# Mutational analysis of a minibinder against an Elusimicrobiota toxin

The target is a toxin from unclassified Elusimicrobiota, or possibly one domain of it.

Target sequence: MEHFEFDLKKSHLNEERHGVDLEWAQGFWDVTHVIIPAKNVTGESRFLILAKINGKCHAAVFTRRGEAIRLISCHRADRRLERIYESKVHS

Starting binder: MEALRLLLAAAVELLPDEDDVYVSVDKGVTEDGDVYYYLRIRAKNGEYYILVFEDGRVREFRRR

Backbone model:
């Protein structure tokens, strides 16, 4: 069972900017998904999780905080990320 | 997840107007198959513990 955390204001801002909040991204772990490394920022290891929800591919950025998953951002996947998702799911 | 999202949207309006409000979520399933979310909300003035079920049931627990 995954433990999630996120900043409430950043979740609200993500919804304003991208149409989805960070708590919604928890559902990515419940469906077929792909996890790849993301570009590190200031020595922090970040990851992308890619999932298709309601027929649309999305990406969420997260990092690990102990046993918890800290959700950082979530948005509709661009074409490059969508192709990565489709390639990995079929392999 | 809809009940969780609705509760958190309402909580934004009810929490103190301060930065660094963190939400921790533990998802679980009861023996009867009911999906729930156990929330720990950490704000400057205290912590709030909320149990949210997918069917819309909500129980709030307060700690100081």
């Amino acid at each position: 069972m995954e433990h999630f955390e996120f900043d409430l204001k950043k979740s609200h801002l993500n919804e304003e900017r991208h149409g989805v909040d960070l708590e919604w991204a928890q559902g990515f772990w419940d469906v077929t998904h792909v996890i790849i490394p993301a570009k590190n920022v200031t020595g922090e290891s970040r990851f992308l999780i890619l999932a298709k929800i309601n027929g649309k591919c999305h990406a969420a950025v997260f990092t690990r905080r102990g046993e918890a998953i800290r959700l950082i951002s979530c948005h509709r996947a661009d074409r490059r990320l969508e192709r990565i998702y489709e390639s990995k799911v079929h392999s | 997840m809809e009940a969780l999202r609705l509760l958190l949207a309402a909580a934004v309006e009810l929490l103190p107007d301060e930065d660094d409000v963190y939400v921790s979520v533990d998802k679980g399933v009861t023996e009867d198959g009911d999906v729930y979310y156990y929330l720990r909300i950490r704000a400057k003035n205290g912590e709030y513990y909320i149990l949210v079920f997918e069917d819309g049931r909500v129980r709030e627990f307060r700690r100081r």

All structures and changes in binding reported here are computational predictions, and none has been checked by experiment.

(1) The first design introduces E13R and L15F into the starting binder's helix, where neither original residue has steady contact with the target. The modelled interface improves greatly, and this design becomes the current lead. The Phe15 backbone hydrogen-bonds to target Lys9, while Arg13 finds no steady partner. Binder Leu4, Ala11 and Tyr22 gain packing against target Glu23, Leu8 and Phe6, respectively, and Val25 loses its backbone bond to target Phe4. The helix may sit better, but neither mutation can be credited alone.

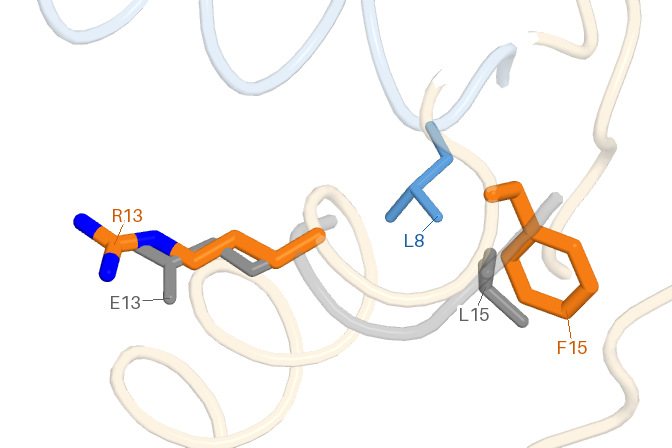
L15F and E13R near target Leu8, with the old binder superimposed on the new pose (old side chains gray, new ones orange, target residues blue). In every panel, a dashed line is a polar contact in that particular model; the text follows the consensus of the predictions, so the two can differ.

(2) L4I, L8F and V23I alter three hydrophobic binder residues. Leu4 rests against target Glu23, and Leu8 against target Phe6 and Glu23. Val23 pairs its backbone with target Phe6 and packs against target Phe6 and Leu8. Predicted affinity is far lower than for the current lead. No reliable binding mode emerges, possibly because the larger side chains crowd target Phe6.

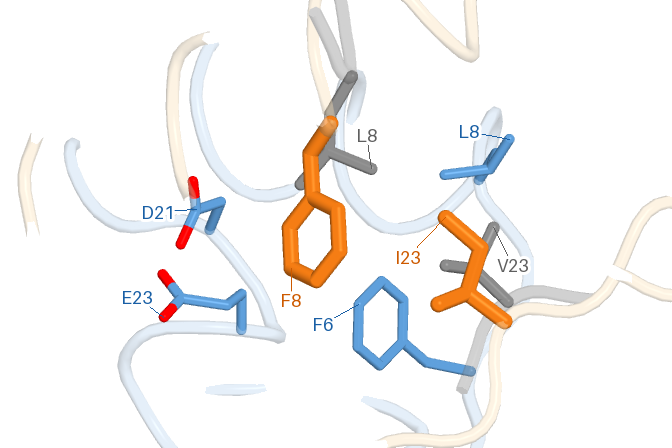
V23I and L8F with target Phe6, Leu8, Asp21 and Glu23.

(3) A11H and V12A change neighboring helix residues that both touch target Leu8, with Val12 also reaching target His12. The pair is predicted to destabilize the complex severely. The binder's placement becomes uncertain; a bulky polar histidine and a shortened neighbor may both suit this hydrophobic spot poorly.

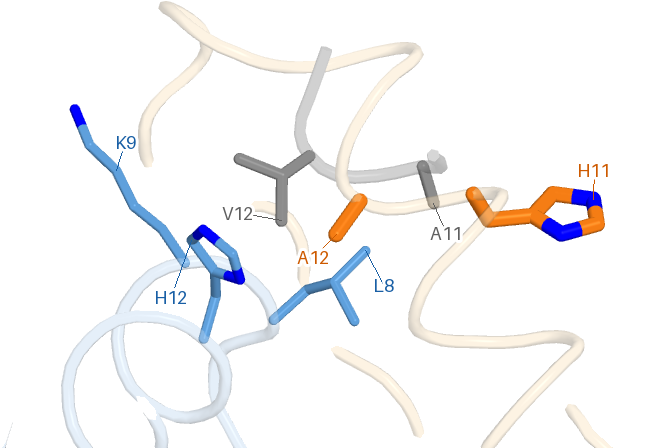
V12A and A11H beside target Leu8, Lys9 and His12.

(4) This design combines V21A and S24V. Binder Val21 packs against target Leu8 and shares a backbone hydrogen bond with it, while Ser24 only grazes target Phe4 and Glu5. A much weaker binder is expected. The new contacts cannot be assigned, although alanine plausibly covers less of the target leucine.

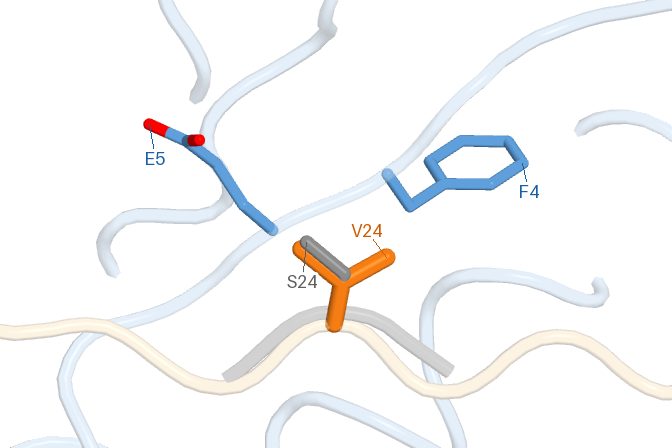
S24V near target Phe4 and Glu5, with the variant superimposed on the earlier pose.

(5) D19E lengthens a loop residue at the fringe of target Lys9, and V23I enlarges the strand residue against target Phe6 and Leu8. The modelled interface deteriorates sharply, leaving no well-defined pose. Each mutation adds just one carbon, so a tight fit at position 23 is plausible, though Glu19 could also be responsible.

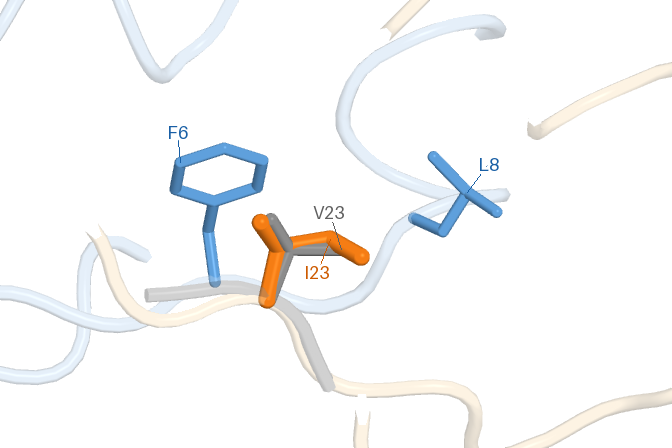
V23I beside target Phe6 and Leu8.

(6) V21E and D26P replace the binder valine paired with target Leu8 and the aspartate hydrogen-bonded to target His3. Predicted affinity falls steeply, and the binder cannot be placed with confidence. Glutamate would bring charge to a hydrophobic contact, while proline lacks a backbone NH and may distort the strand.

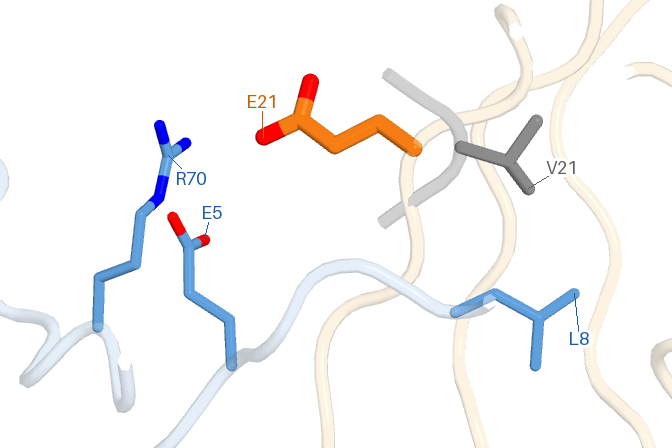
V21E with target Glu5, Leu8 and Arg70, the variant overlaid on the earlier pose.

(7) A9L, V23L and Y37F come together. Binder Ala9 has no steady target contact, Val23 lies against target Phe6 and Leu8, and Tyr37 lightly brushes target Glu23. The design is expected to be a far weaker binder. Its pose is unresolved, which again fits a preference for valine at position 23 without isolating it.

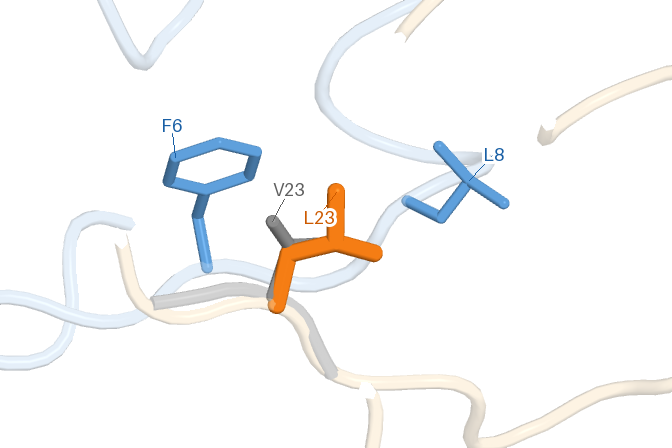
V23L with target Phe6 and Leu8.

(8) R5F and A9G alter the binder helix, where Arg5 forms a salt bridge with target Glu15 and Ala9 has no regular partner. The mutations are predicted to destabilize the complex greatly, and no dependable arrangement is found. Phenylalanine cannot form the salt bridge, and flexible glycine may weaken the helix.

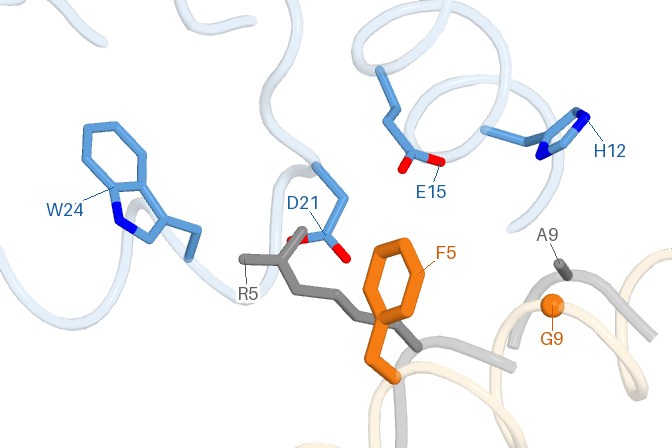
R5F and A9G with target His12, Glu15, Asp21 and Trp24.

(9) V23L is paired with D26Y, changing the strand residue on target Phe6 and Leu8 and the one bonded to target His3. Predicted affinity is much lower, with no trustworthy pose. Every design that enlarges Val23 has fared this way, suggesting limited room, although each carries other mutations.

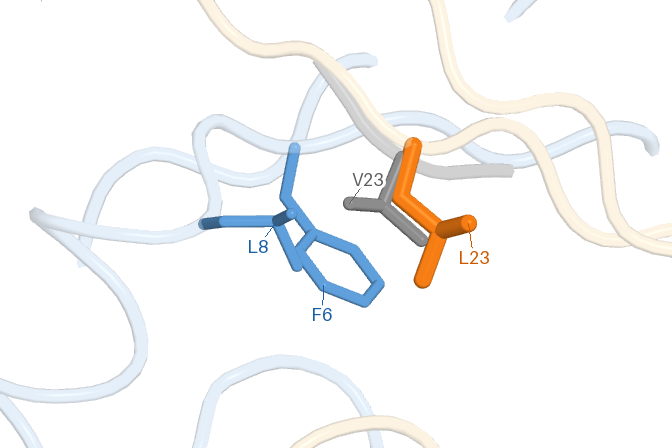
V23L next to target Phe6 and Leu8.

(10) E18N and R42P remove two binder charges. The Glu18 backbone hydrogen-bonds to target Lys9, and Arg42 forms a salt bridge with target Glu5 while lying near the like-charged target Arg70. The modelled interface deteriorates severely, and the binding mode is uncertain. Proline cannot pair with the target glutamate and probably disturbs the binder's second strand.

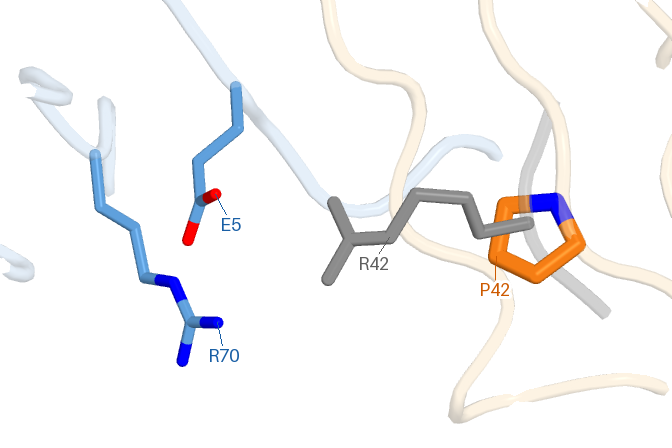
R42P near target Glu5 and Arg70.

(11) F15L reverts the binder residue whose backbone bonds to target Lys9, and R42Q neutralizes the partner of target Glu5. A much weaker binder is expected. Neither new residue keeps steady target contact. Binder Leu4, Arg5 and Ala11 lose their contacts with target Glu23, Glu15 and Leu8, respectively; Met1 and Arg5 now touch target Trp24, and Arg5 also meets target Asp21. The helix appears to shift, which could follow from either mutation.

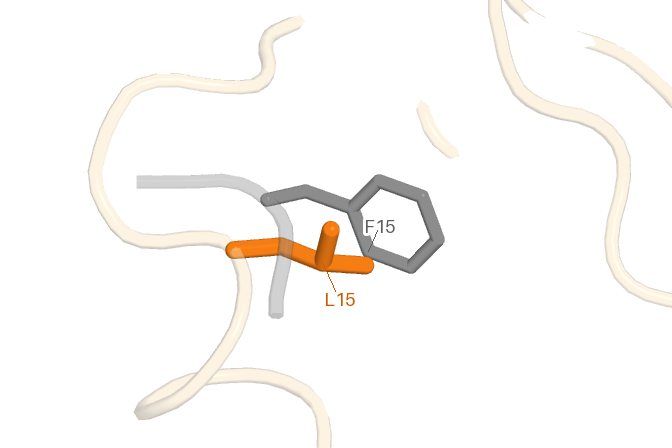
F15L, with the old binder overlaid on the new pose and no target residue close enough to draw.

(12) The next mutations are R5K, V12I and D17S. Binder Arg5 pairs with target Glu15, Val12 packs against target Leu8 and His12, and Asp17 scarcely reaches target Lys9. Predicted affinity is lower. Ile12 and Ser17 retain their predecessors' contacts, but Lys5 loses the salt bridge, and binder Phe15, Pro16 and Glu18 lose their backbone bonds to target Lys9. These polar losses probably account for the decline.

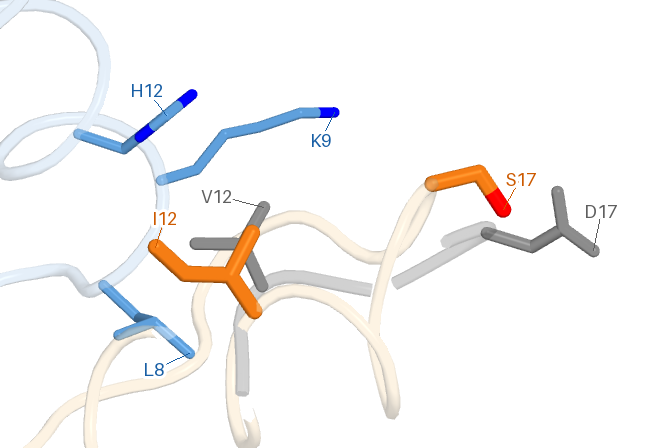
V12I and D17S with target Leu8, Lys9 and His12.

(13) This design carries M1S, V12L and P16A. Binder Met1 has no steady target contact, Val12 touches target Leu8 and His12, and the Pro16 backbone bonds to target Lys9. Predicted affinity is higher, and the design becomes the current lead. Leu12 packs against target Lys9 and His12, Ala16 keeps the backbone bond, and Asp19 gains a salt bridge to target Lys9 as Phe15 loses its bond there. The helix end and loop may fit better around this lysine, though no mutation is tested alone.

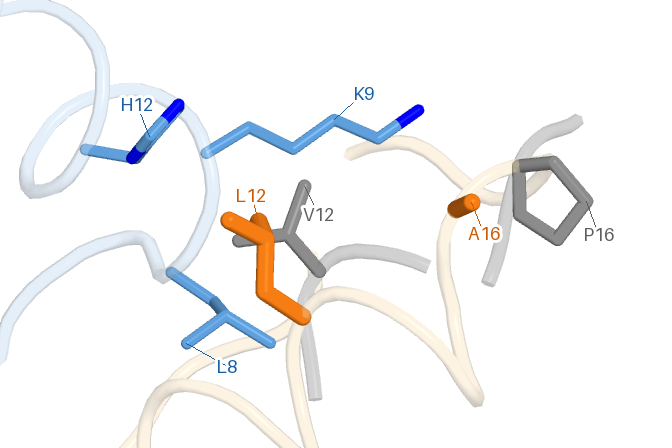
V12L and P16A with target Leu8, Lys9 and His12.

(14) L4R and D19W replace the binder leucine lying against target Glu23 and the aspartate paired with target Lys9. Relative to the current lead, they are predicted to destabilize the complex substantially. Arg4 keeps the packing and adds a salt bridge to target Glu23, whereas Trp19 merely rests against the lysine. Binder Phe15 loses its packing with target Leu8, and Ser24 its bond to the backbone of target Phe4. The new charge pair apparently cannot offset these losses.

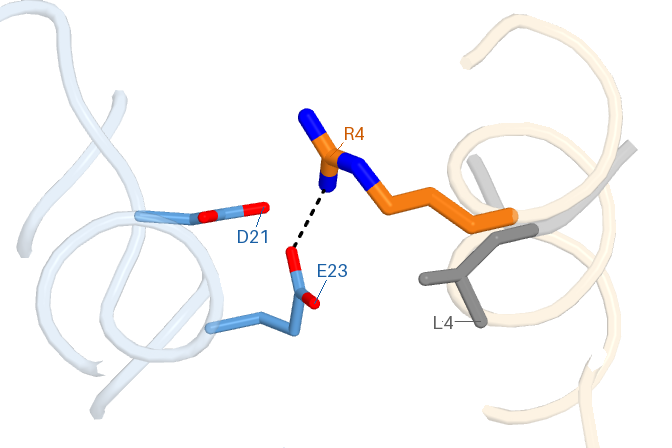
L4R near target Asp21 and Glu23.

(15) A11K, D17E and Y22Q span the binder's helix, loop and strand. Ala11 touches target Leu8, Asp17 grazes target Lys9, and Tyr22 packs against target Phe6, Asp7 and Arg70, hydrogen-bonding to the last. The modelled interface deteriorates greatly. Gln22 bonds to target Asp7 and Arg70 but packs only against the aspartate, and Lys11 and Glu17 lack steady partners. Binder Leu12 moves from target Lys9 and His12 to target Phe6. Hydrogen bonds seem a poor exchange for the lost aromatic and helix packing.

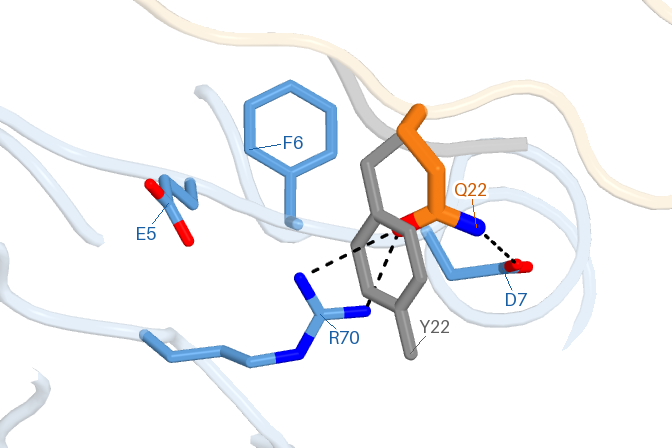
Y22Q with target Glu5, Phe6, Asp7 and Arg70.

(16) L4M changes the helix residue on target Glu23, while A16P and E18Q change loop residues whose backbones bond to target Lys9. The design is expected to be a far weaker binder. Met4 keeps its contact, but both loop bonds disappear, and binder Ala11 and Phe15 no longer pack against target Leu8. A displaced loop is plausible, although proline alone is a doubtful cause because Pro16 makes this bond in design 1.

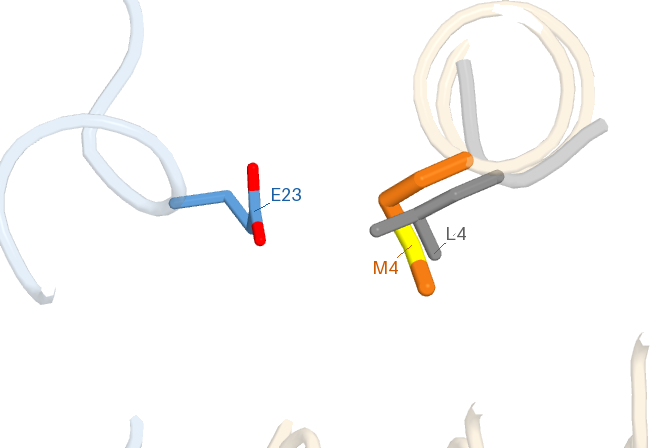
L4M beside target Glu23.

(17) D19E and Y22L alter the binder's salt bridge to target Lys9 and its ring against target Phe6, Asp7 and Arg70. Predicted affinity is far lower. The binder adopts a different pose in which neither new residue steadily contacts the target. Preserving charge or hydrophobicity may be insufficient when length and shape change.

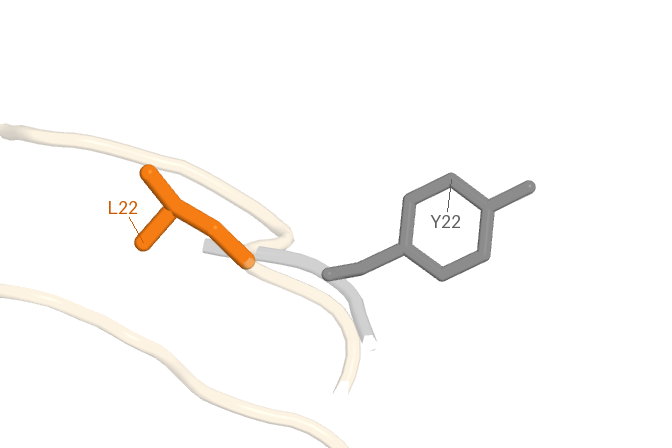
Y22L, with the old binder overlaid on the new pose and no target residue near enough to show.

Design 13 is the best overall and is expected to be a much stronger binder than the starting sequence. It carries E13R and L15F from design 1, together with M1S, V12L and P16A.

Final binder: SEALRLLLAAALRLFADEDDVYVSVDKGVTEDGDVYYYLRIRAKNGEYYILVFEDGRVREFRRR

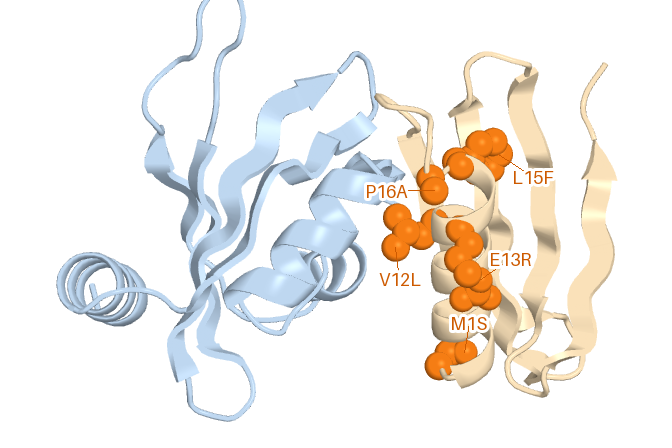
The final complex, with the target pale blue, the binder pale orange and side chains that differ from the start as orange spheres.

The predictions favor a binder that pairs its backbone with target Phe6 and Leu8 through Val23 and Val21, whose compact hydrophobic side chains cover the same patch. Between them, an aromatic, hydrogen-bonding Tyr22 spans target Phe6, Asp7 and Arg70. A small polar Ser24 bonds to the backbone of target Phe4, and Val25 extends the packing. On the binder helix, the favored arrangement places small Ala11 and aromatic Phe15 against target Leu8, Leu12 against target Lys9 and His12, and leucines at positions 4 and 8 against target Glu23.

The favored polar contacts center on target Lys9, held by the backbones of binder Ala16 and Glu18 and by the short acidic Asp19; binder Arg42 adds a salt bridge to target Glu5. Because mutations always come in groups, individual preferences remain inferences. With that limit, the predictions argue against enlarging Val23, shrinking or charging Val21, replacing Asp19 or Tyr22, placing bulky polar residues at position 11, and introducing proline into the binder's strands.